# Fitting a nanobody to a DUF72 protein

The surface this nanobody covers is a patch of helices and loops on a DUF72 domain-containing protein from Oceanithermus, possibly one domain of a longer chain. All structures and binding outcomes here come from computation, with no experimental measurement behind them.

Target sequence: MELYLGTGGFSYPYWKGVFYPPGLKPSDYLWHYARHFNAVEVNASFYHVPTARTFAGMLERSGGRVRFAVKVHRSVTHARDATDGVYARLFEATRPLAEAGVLGPFVAQFPYGFHRTPKNRRYLLEVARRFEGHTLAVELRHDSWARDPVWNAFRELGLVWVSADYPPLAGLPQSGLVATAPVAYLRLMGRNAAKWWDHEEREERYDYLYTPEELRPYVRALAERAGELREAWVVFHNTPRGQALVNLGTFKDLLEELGLEAAIVPPRPG

Starting nanobody: EVQLVESGGGLVQAGGSLRLSCVASGIDLEQGILAWYRQPPGNERDWVATIMYKTTFLADSVKGRFTVSRDNAKNTLYLQMNSLEPEDTATYYCWDNFQRIWGQGTLVTVSS

Predicted starting complex, target first:
Amino acid sequence: MELYLGTGGFSYPYWKGVFYPPGLKPSDYLWHYARHFNAVEVNASFYHVPTARTFAGMLERSGGRVRFAVKVHRSVTHARDATDGVYARLFEATRPLAEAGVLGPFVAQFPYGFHRTPKNRRYLLEVARRFEGHTLAVELRHDSWARDPVWNAFRELGLVWVSADYPPLAGLPQSGLVATAPVAYLRLMGRNAAKWWDHEEREERYDYLYTPEELRPYVRALAERAGELREAWVVFHNTPRGQALVNLGTFKDLLEELGLEAAIVPPRPG
Amino acid sequence: EVQLVESGGGLVQAGGSLRLSCVASGIDLEQGILAWYRQPPGNERDWVATIMYKTTFLADSVKGRFTVSRDNAKNTLYLQMNSLEPEDTATYYCWDNFQRIWGQGTLVTVSS
């Protein structure tokens, strides 16, 4: 089993003086990040699909040390009115990463309002068809999807179920780590229940620091499944104030306690 | 209540060494993000070093001369300063990123 550990995004001003030295230019953030982490989930693609030149620039600045998961554009998952052009642009833009062997899963995150209905099941199947030949990880935020028939369908289709960690709130899935493919994908959103729905700024939702005891069940679940997984992604989204960076360190320590540190893929030589 | 207390400042000759300590209470430093800043006389605070988990970062002006470390058992952050220069004369402050608090500072004077 190969382990890819990283954050959702890397370009945060509030990491200056925390992870990025104050004199480090933003254009050098990914170069610095790549010296410490082997994975990142690109989330800017949710709002605007970057060009192939932009992704090639990310490959260059990271020196090939980092694998990239890429979030699917909101017109696919949220508006659900994406044209063929949106899919074509996403695949064309990420080609430099694919050709370099550093493209990770595409991540399609559906909103809480996307419930398990016949219409929404048909739509999800259409999205799955559009990603044939690619690794697609799907995050479904309503607990109506977190059921054995859905996980069995994911296994048959070769879809990666995103195991997301949420606050313990009604309607949010609480399934822990679920593996539906040889690739597992864990998204740690933080457990800030007070701010998940009710916040003034979006970042408040993710303002949370995990304890070792909160992370340990995920480390144990990865250990138990190490023989059946080819790779696993662990992506921290609790980025406010650098909390995700600390929790990546905590997660590595917990992996070391279980003898799994050798599964963490070293940054590729740059 | 979270408190940071610096100590170990003093007068030292150029080329000498000094070790600063920052003792924390009310927080566990192991999961903290901590930094050293310094304020030269009549100037603004400049970043010196950060420790985040097991990773350390140093300002270019002090690389090769200073090291930052943490003793989790003593809940203490250290700044080891070697090959001190008169330009290192400053009040040195400990900073906790999560709590957004400063210590009171400790004065380091490096004489020619």

Residues are numbered sequentially along each chain, not by an antibody scheme. On the target, the patch joins a loop spanning G17 to P22, helical H32 and H36, a loop containing L209 and Y210, and a stretch from R241 that runs into a helix carrying V246 and D253.

Every substitution is in the binder. Each variant is built from and compared with the working design, the best one so far, which is initially the starting nanobody.

## 1. Y53R

Does Y53R, in CDR2, improve predicted binding to the target?

Result: No, predicted binding is on a par, and Y53 stays.

The tyrosine lies against target G249 and D253 and hydrogen-bonds to the aspartate. Arginine forms a salt bridge with D253 and rests against target V246 and G249, while binder M52 shifts from target F19 to V246. Opposite charges look attractive, but a surface salt bridge competes with water and may be worth no more than the hydrogen bond it replaces.

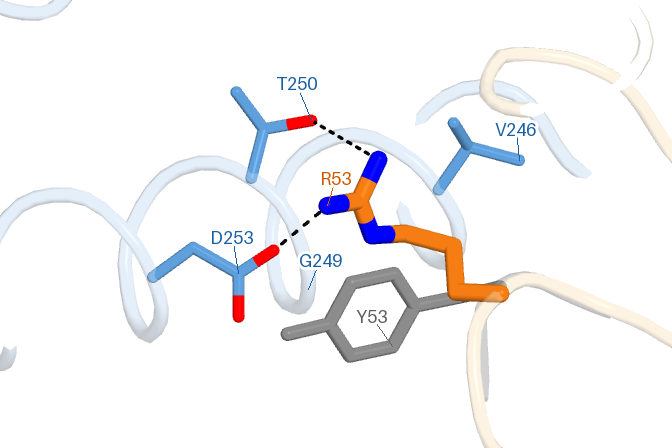
Y53R beside target V246, G249, T250 and D253, with the old side chain gray, the new one orange and target residues blue. Each close-up shows one of several predicted models, with close polar atoms joined by dashes; the discussion ignores those that don't recur across predictions.

## 2. F98W

Is the F98W variant, altered in CDR3, expected to bind more tightly than the working design?

Result: No, it is expected to bind far less tightly, and F98 stays.

The phenylalanine nestles against target L209, R241 and Q243, and its backbone hydrogen-bonds to R241. With tryptophan, the model cannot place the binder reliably. The larger ring may not fit, although there are no trustworthy new contacts to confirm this.

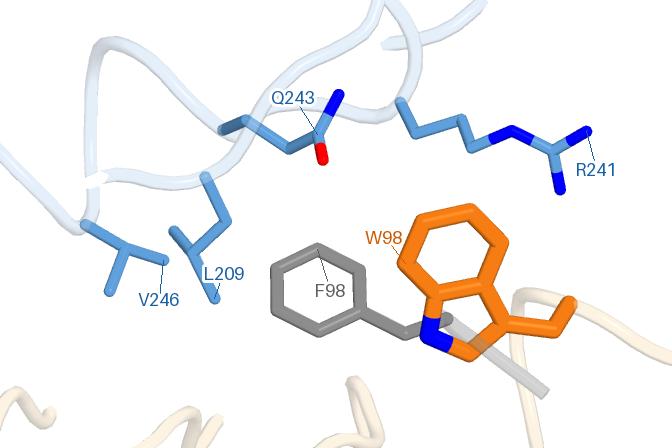
F98W with target L209, R241, Q243 and V246.

## 3. Q31M

Should Q31M, in CDR1, keep, gain or lose binding?

Result: It is predicted to gain binding, and M31 enters the working design.

The glutamine touches target V246 and hydrogen-bonds to T250 and the backbone of Y210. Methionine gives up those bonds and simply leans on T250, so the contacts alone do not explain the gain. Possibly the bonds barely repay the cost of stripping water from an amide, a cost that a nonpolar side chain largely avoids.

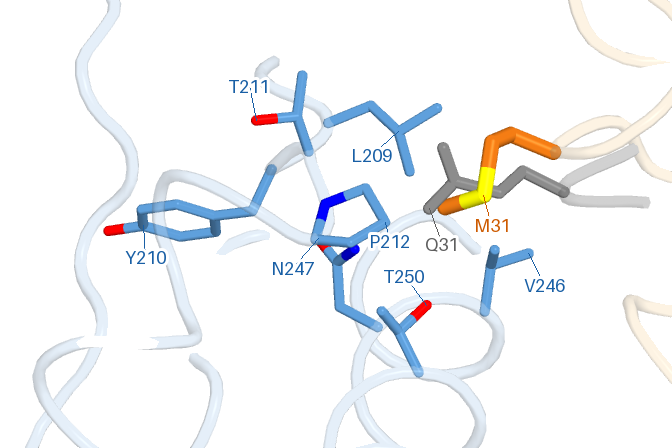
Q31M with nearby target residues, including L209, Y210, V246 and T250.

## 4. M52V

Does M52V, in CDR2, improve on the working design?

Result: Yes, modelled binding improves, and V52 is carried forward.

The methionine reaches target F19 and L245. Valine keeps L245, lets go of F19 and meets V18 and V246. A short, branched side chain seems to suit this hydrophobic cluster, perhaps because it has less flexibility to lose on binding.

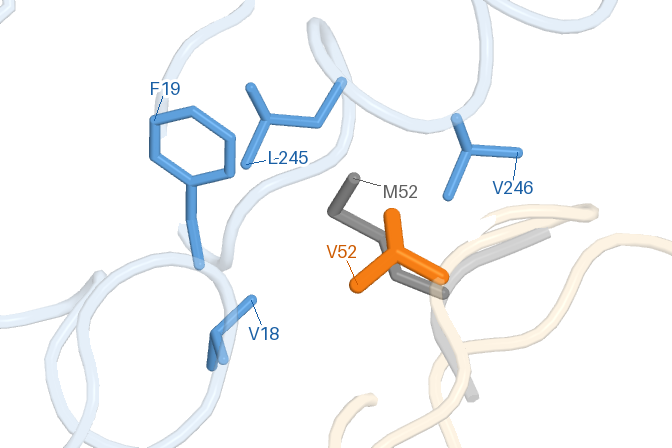
M52V with target V18, F19, L245 and V246.

## 5. Y53A and F98I

With Y53A and F98I together, does the variant bind more tightly?

Result: No, it is predicted to bind less tightly, and neither substitution is kept.

In the working design, Y53 spans target V246, G249, T250 and D253 and hydrogen-bonds to the last. Alanine only grazes G249. At binder position 98, isoleucine preserves the Q243 contact and the backbone bond to target R241, but trades packing against R241 for L209. Target V18 also loses binder V52 and gains binder N97. This variant alone cannot show which substitution is responsible.

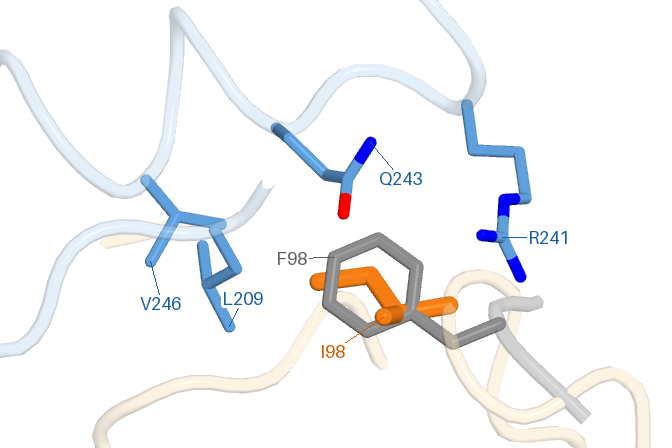
The F98I substitution of this variant, with target L209, R241, Q243 and V246.

## 6. F98I

Is F98I by itself likely to keep, gain or lose binding?

Result: It is predicted to lose a great deal, so F98 stays.

Isoleucine again touches target L209 and Q243 and keeps the backbone bond, without lying against R241. Binder R100 now comes close to that like-charged target arginine, and binder Y53 loses target V246. New contacts from binder M31 to L209 and binder N97 to V18 evidently do not compensate. In this setting, a flat ring may suit R241 better than a branched chain does. The loss exceeds that with Y53A alongside, a hint that these effects do not simply add.

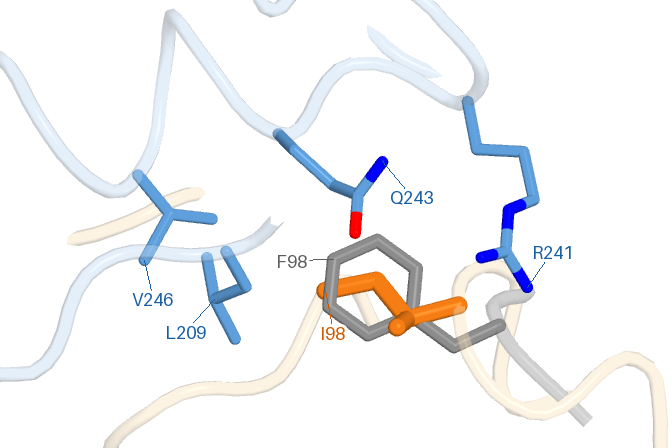
F98I with target L209, R241, Q243 and V246.

## 7. T55M

Is binding improved in the T55M version, altered in CDR2?

Result: Yes, computed binding improves, and M55 joins the working design.

The threonine hardly reaches target H36. The longer methionine settles against F19, H36 and F37. Its flexible, sulfur-containing chain is a good partner for aromatic rings, and it probably gains by covering surface that threonine leaves unused.

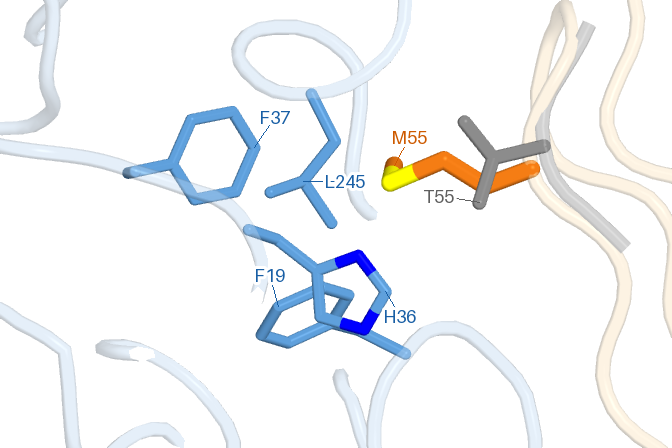
T55M with target F19, H36, F37 and L245.

## 8. G32S

Does the G32S variant, altered in CDR1, bind more tightly than the working design?

Result: No, it is predicted to bind about as tightly, and G32 stays.

Glycine and serine both merely brush target V246. The added hydroxyl finds no partner on the target, which probably explains why so little changes.

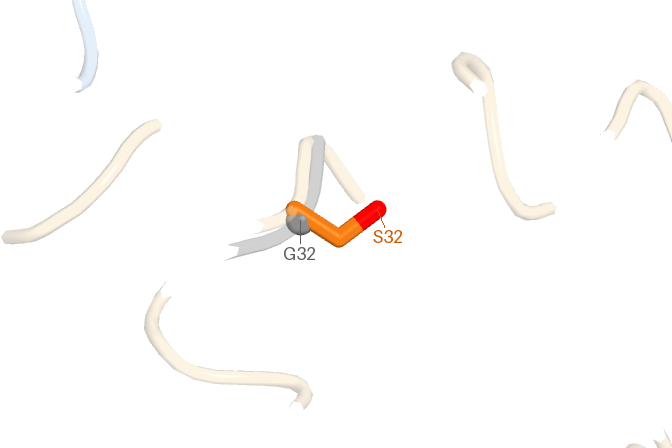
G32S, with no target residue near enough to be drawn.

## 9. I33L

Would I33L, in CDR1, keep, gain or lose binding?

Result: A large loss is predicted, and I33 stays.

Both isomers contact target V18, G242 and V246, so the difference may lie in shape. With leucine, binder V52 loses target V18 and binder M55 loses F19, while binder F98 picks up G242 and V246. Moving the branch one carbon outward appears to disturb how the neighbouring loops sit. The same contact partners need not mean the same fit.

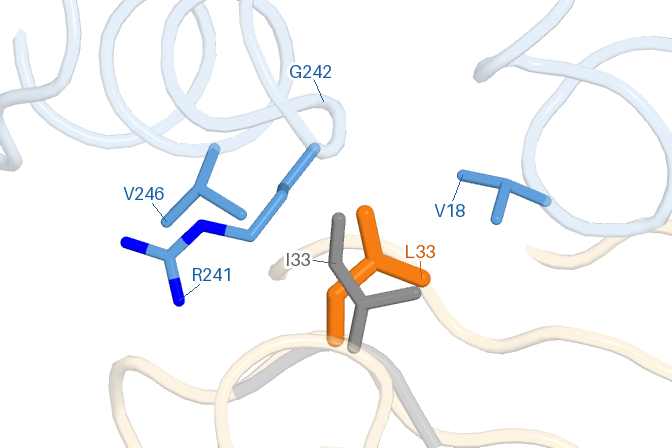
I33L with target V18, R241, G242 and V246.

## 10. N97K

Does N97K, in CDR3, improve binding?

Result: No, predicted binding declines, and N97 stays.

The asparagine hydrogen-bonds to the backbone of target R241. Lysine loses that bond and rests against target V18. The short amide probably has the right reach for the backbone, whereas lysine brings a positive charge that finds no acidic partner.

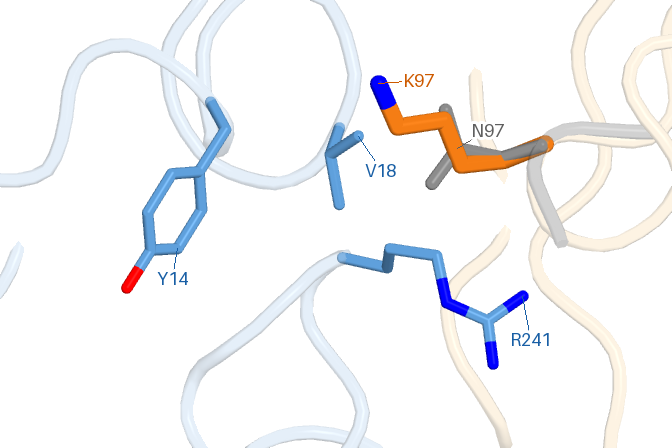
N97K with target Y14, V18 and R241.

## 11. I33D and N97Q

Does a variant combining I33D and N97Q bind more tightly?

Result: No, it is expected to bind far less tightly, and both substitutions are dropped.

No dependable bound arrangement emerges. Aspartate would put a charge where isoleucine meets target V18, G242 and V246, and glutamine would lengthen the side chain that bonds to the R241 backbone. Either could be harmful, and their effects cannot be separated here.

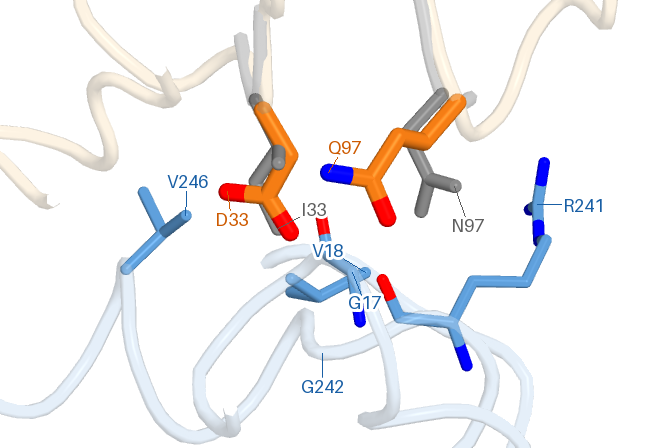
I33D and N97Q laid onto the earlier design's pose, with target G17, V18, R241, G242 and V246.

## 12. M55D

Is M55D likely to keep, gain or lose binding?

Result: It is predicted to lose heavily, and M55 stays.

Methionine's packing against target F19, H36 and F37 disappears, and aspartate makes no lasting contact with the target. Short and charged, it probably favors water over this aromatic patch. As the comparison with threonine suggests, the position seems to reward nonpolar reach.

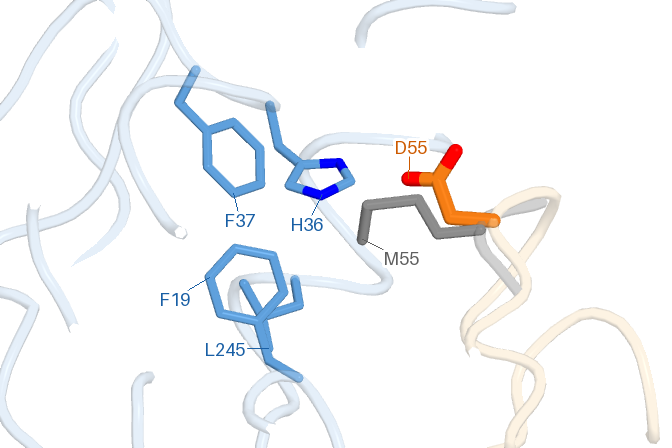
M55D with target F19, H36, F37 and L245.

## 13. Y53A

Does Y53A by itself improve binding?

Result: No, modelled binding is on a par, and Y53 stays.

The tyrosine's broad contact with the target helix and its hydrogen bond to D253 vanish, leaving alanine just within reach of L245 and G249. Binder K54 gains a salt bridge with target E256 and binder F98 meets V246, though binder E30 approaches the like-charged D253. These adjustments may offset the loss, or the tyrosine may contribute less than its contacts imply. This points toward F98I as the likelier cause of the decline in variant 5.

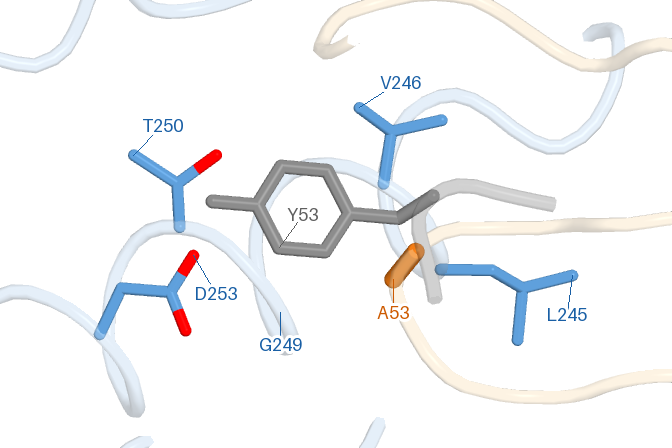
Y53A with target L245, V246, G249, T250 and D253.

## 14. Y53W and F98I

With Y53W and F98I together, does the variant bind more tightly than the working design?

Result: Yes, it is predicted to bind more tightly, and both substitutions are carried forward.

Tryptophan gives up the tyrosine's contacts with target V246 and T250 and lies along G249, K252 and D253. It keeps a hydrogen bond to D253 and adds one to the G249 backbone. I98 retains target L209, Q243 and the backbone bond to R241, but loses the ring's packing against that arginine. Elsewhere, binder W47, V52 and N97 gain contacts with target G17, V246 and V18, respectively.

Since F98I alone fares badly, the tryptophan is a plausible source of the gain. However, Y53W is never tested alone, and the lone F98I variant lacks M55, so the credit belongs to the pair.

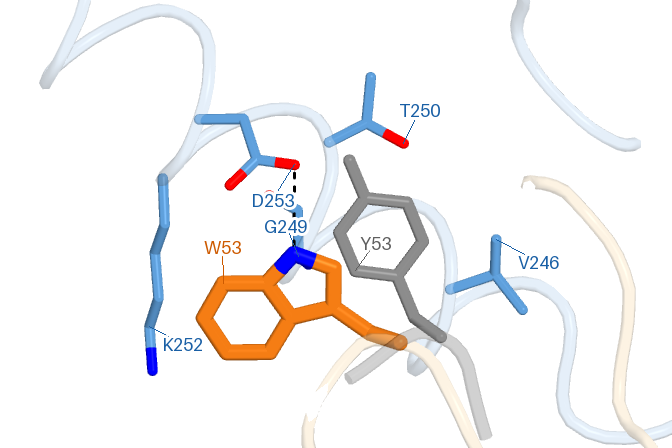
The Y53W substitution of this variant, with target V246, G249, T250, K252 and D253.

## The resulting design

The best design overall is variant 14, carrying Q31M, M52V, Y53W, T55M and F98I. Its predicted binding is far better than the starting nanobody's, and its interface is modelled with confidence.

Final sequence: EVQLVESGGGLVQAGGSLRLSCVASGIDLEMGILAWYRQPPGNERDWVATIVWKMTFLADSVKGRFTVSRDNAKNTLYLQMNSLEPEDTATYYCWDNIQRIWGQGTLVTVSS

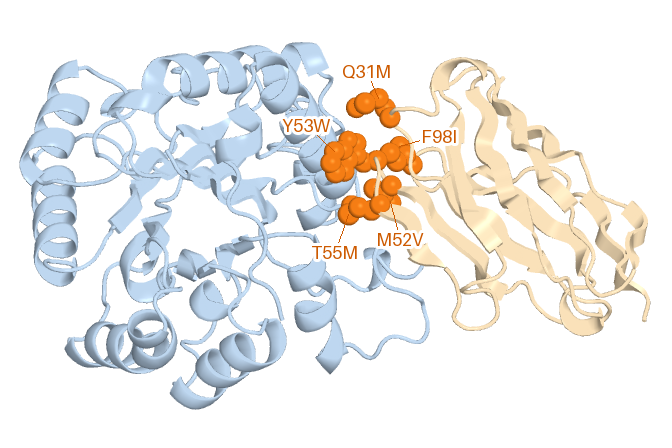
The whole final complex, with the target pale blue, the binder pale orange and side chains that differ from the start as orange spheres.

## What this target wants

The predictions favor well-fitted nonpolar side chains across the centre of the patch. Binder I33 and V52 meet target V18 and V246, M55 reaches the aromatic F19, H36 and F37, and M31 ends up against L209 and V246. Binder W47, T50, K54 and F57 are never varied, but contribute contacts, including the salt bridge from K54 to target D253.

Near target R241, the predictions favor a short amide at binder position 97 and a backbone hydrogen bond from position 98. There, phenylalanine is the safer choice, with isoleucine favored only alongside W53. Position 53 itself tolerates tyrosine, arginine or alanine, while tryptophan lines the target helix in the best combination.

The changes to avoid, on these predictions, are leucine at binder position 33, aspartate at 55, lysine at 97, tryptophan at 98, F98I without W53, and I33D combined with N97Q.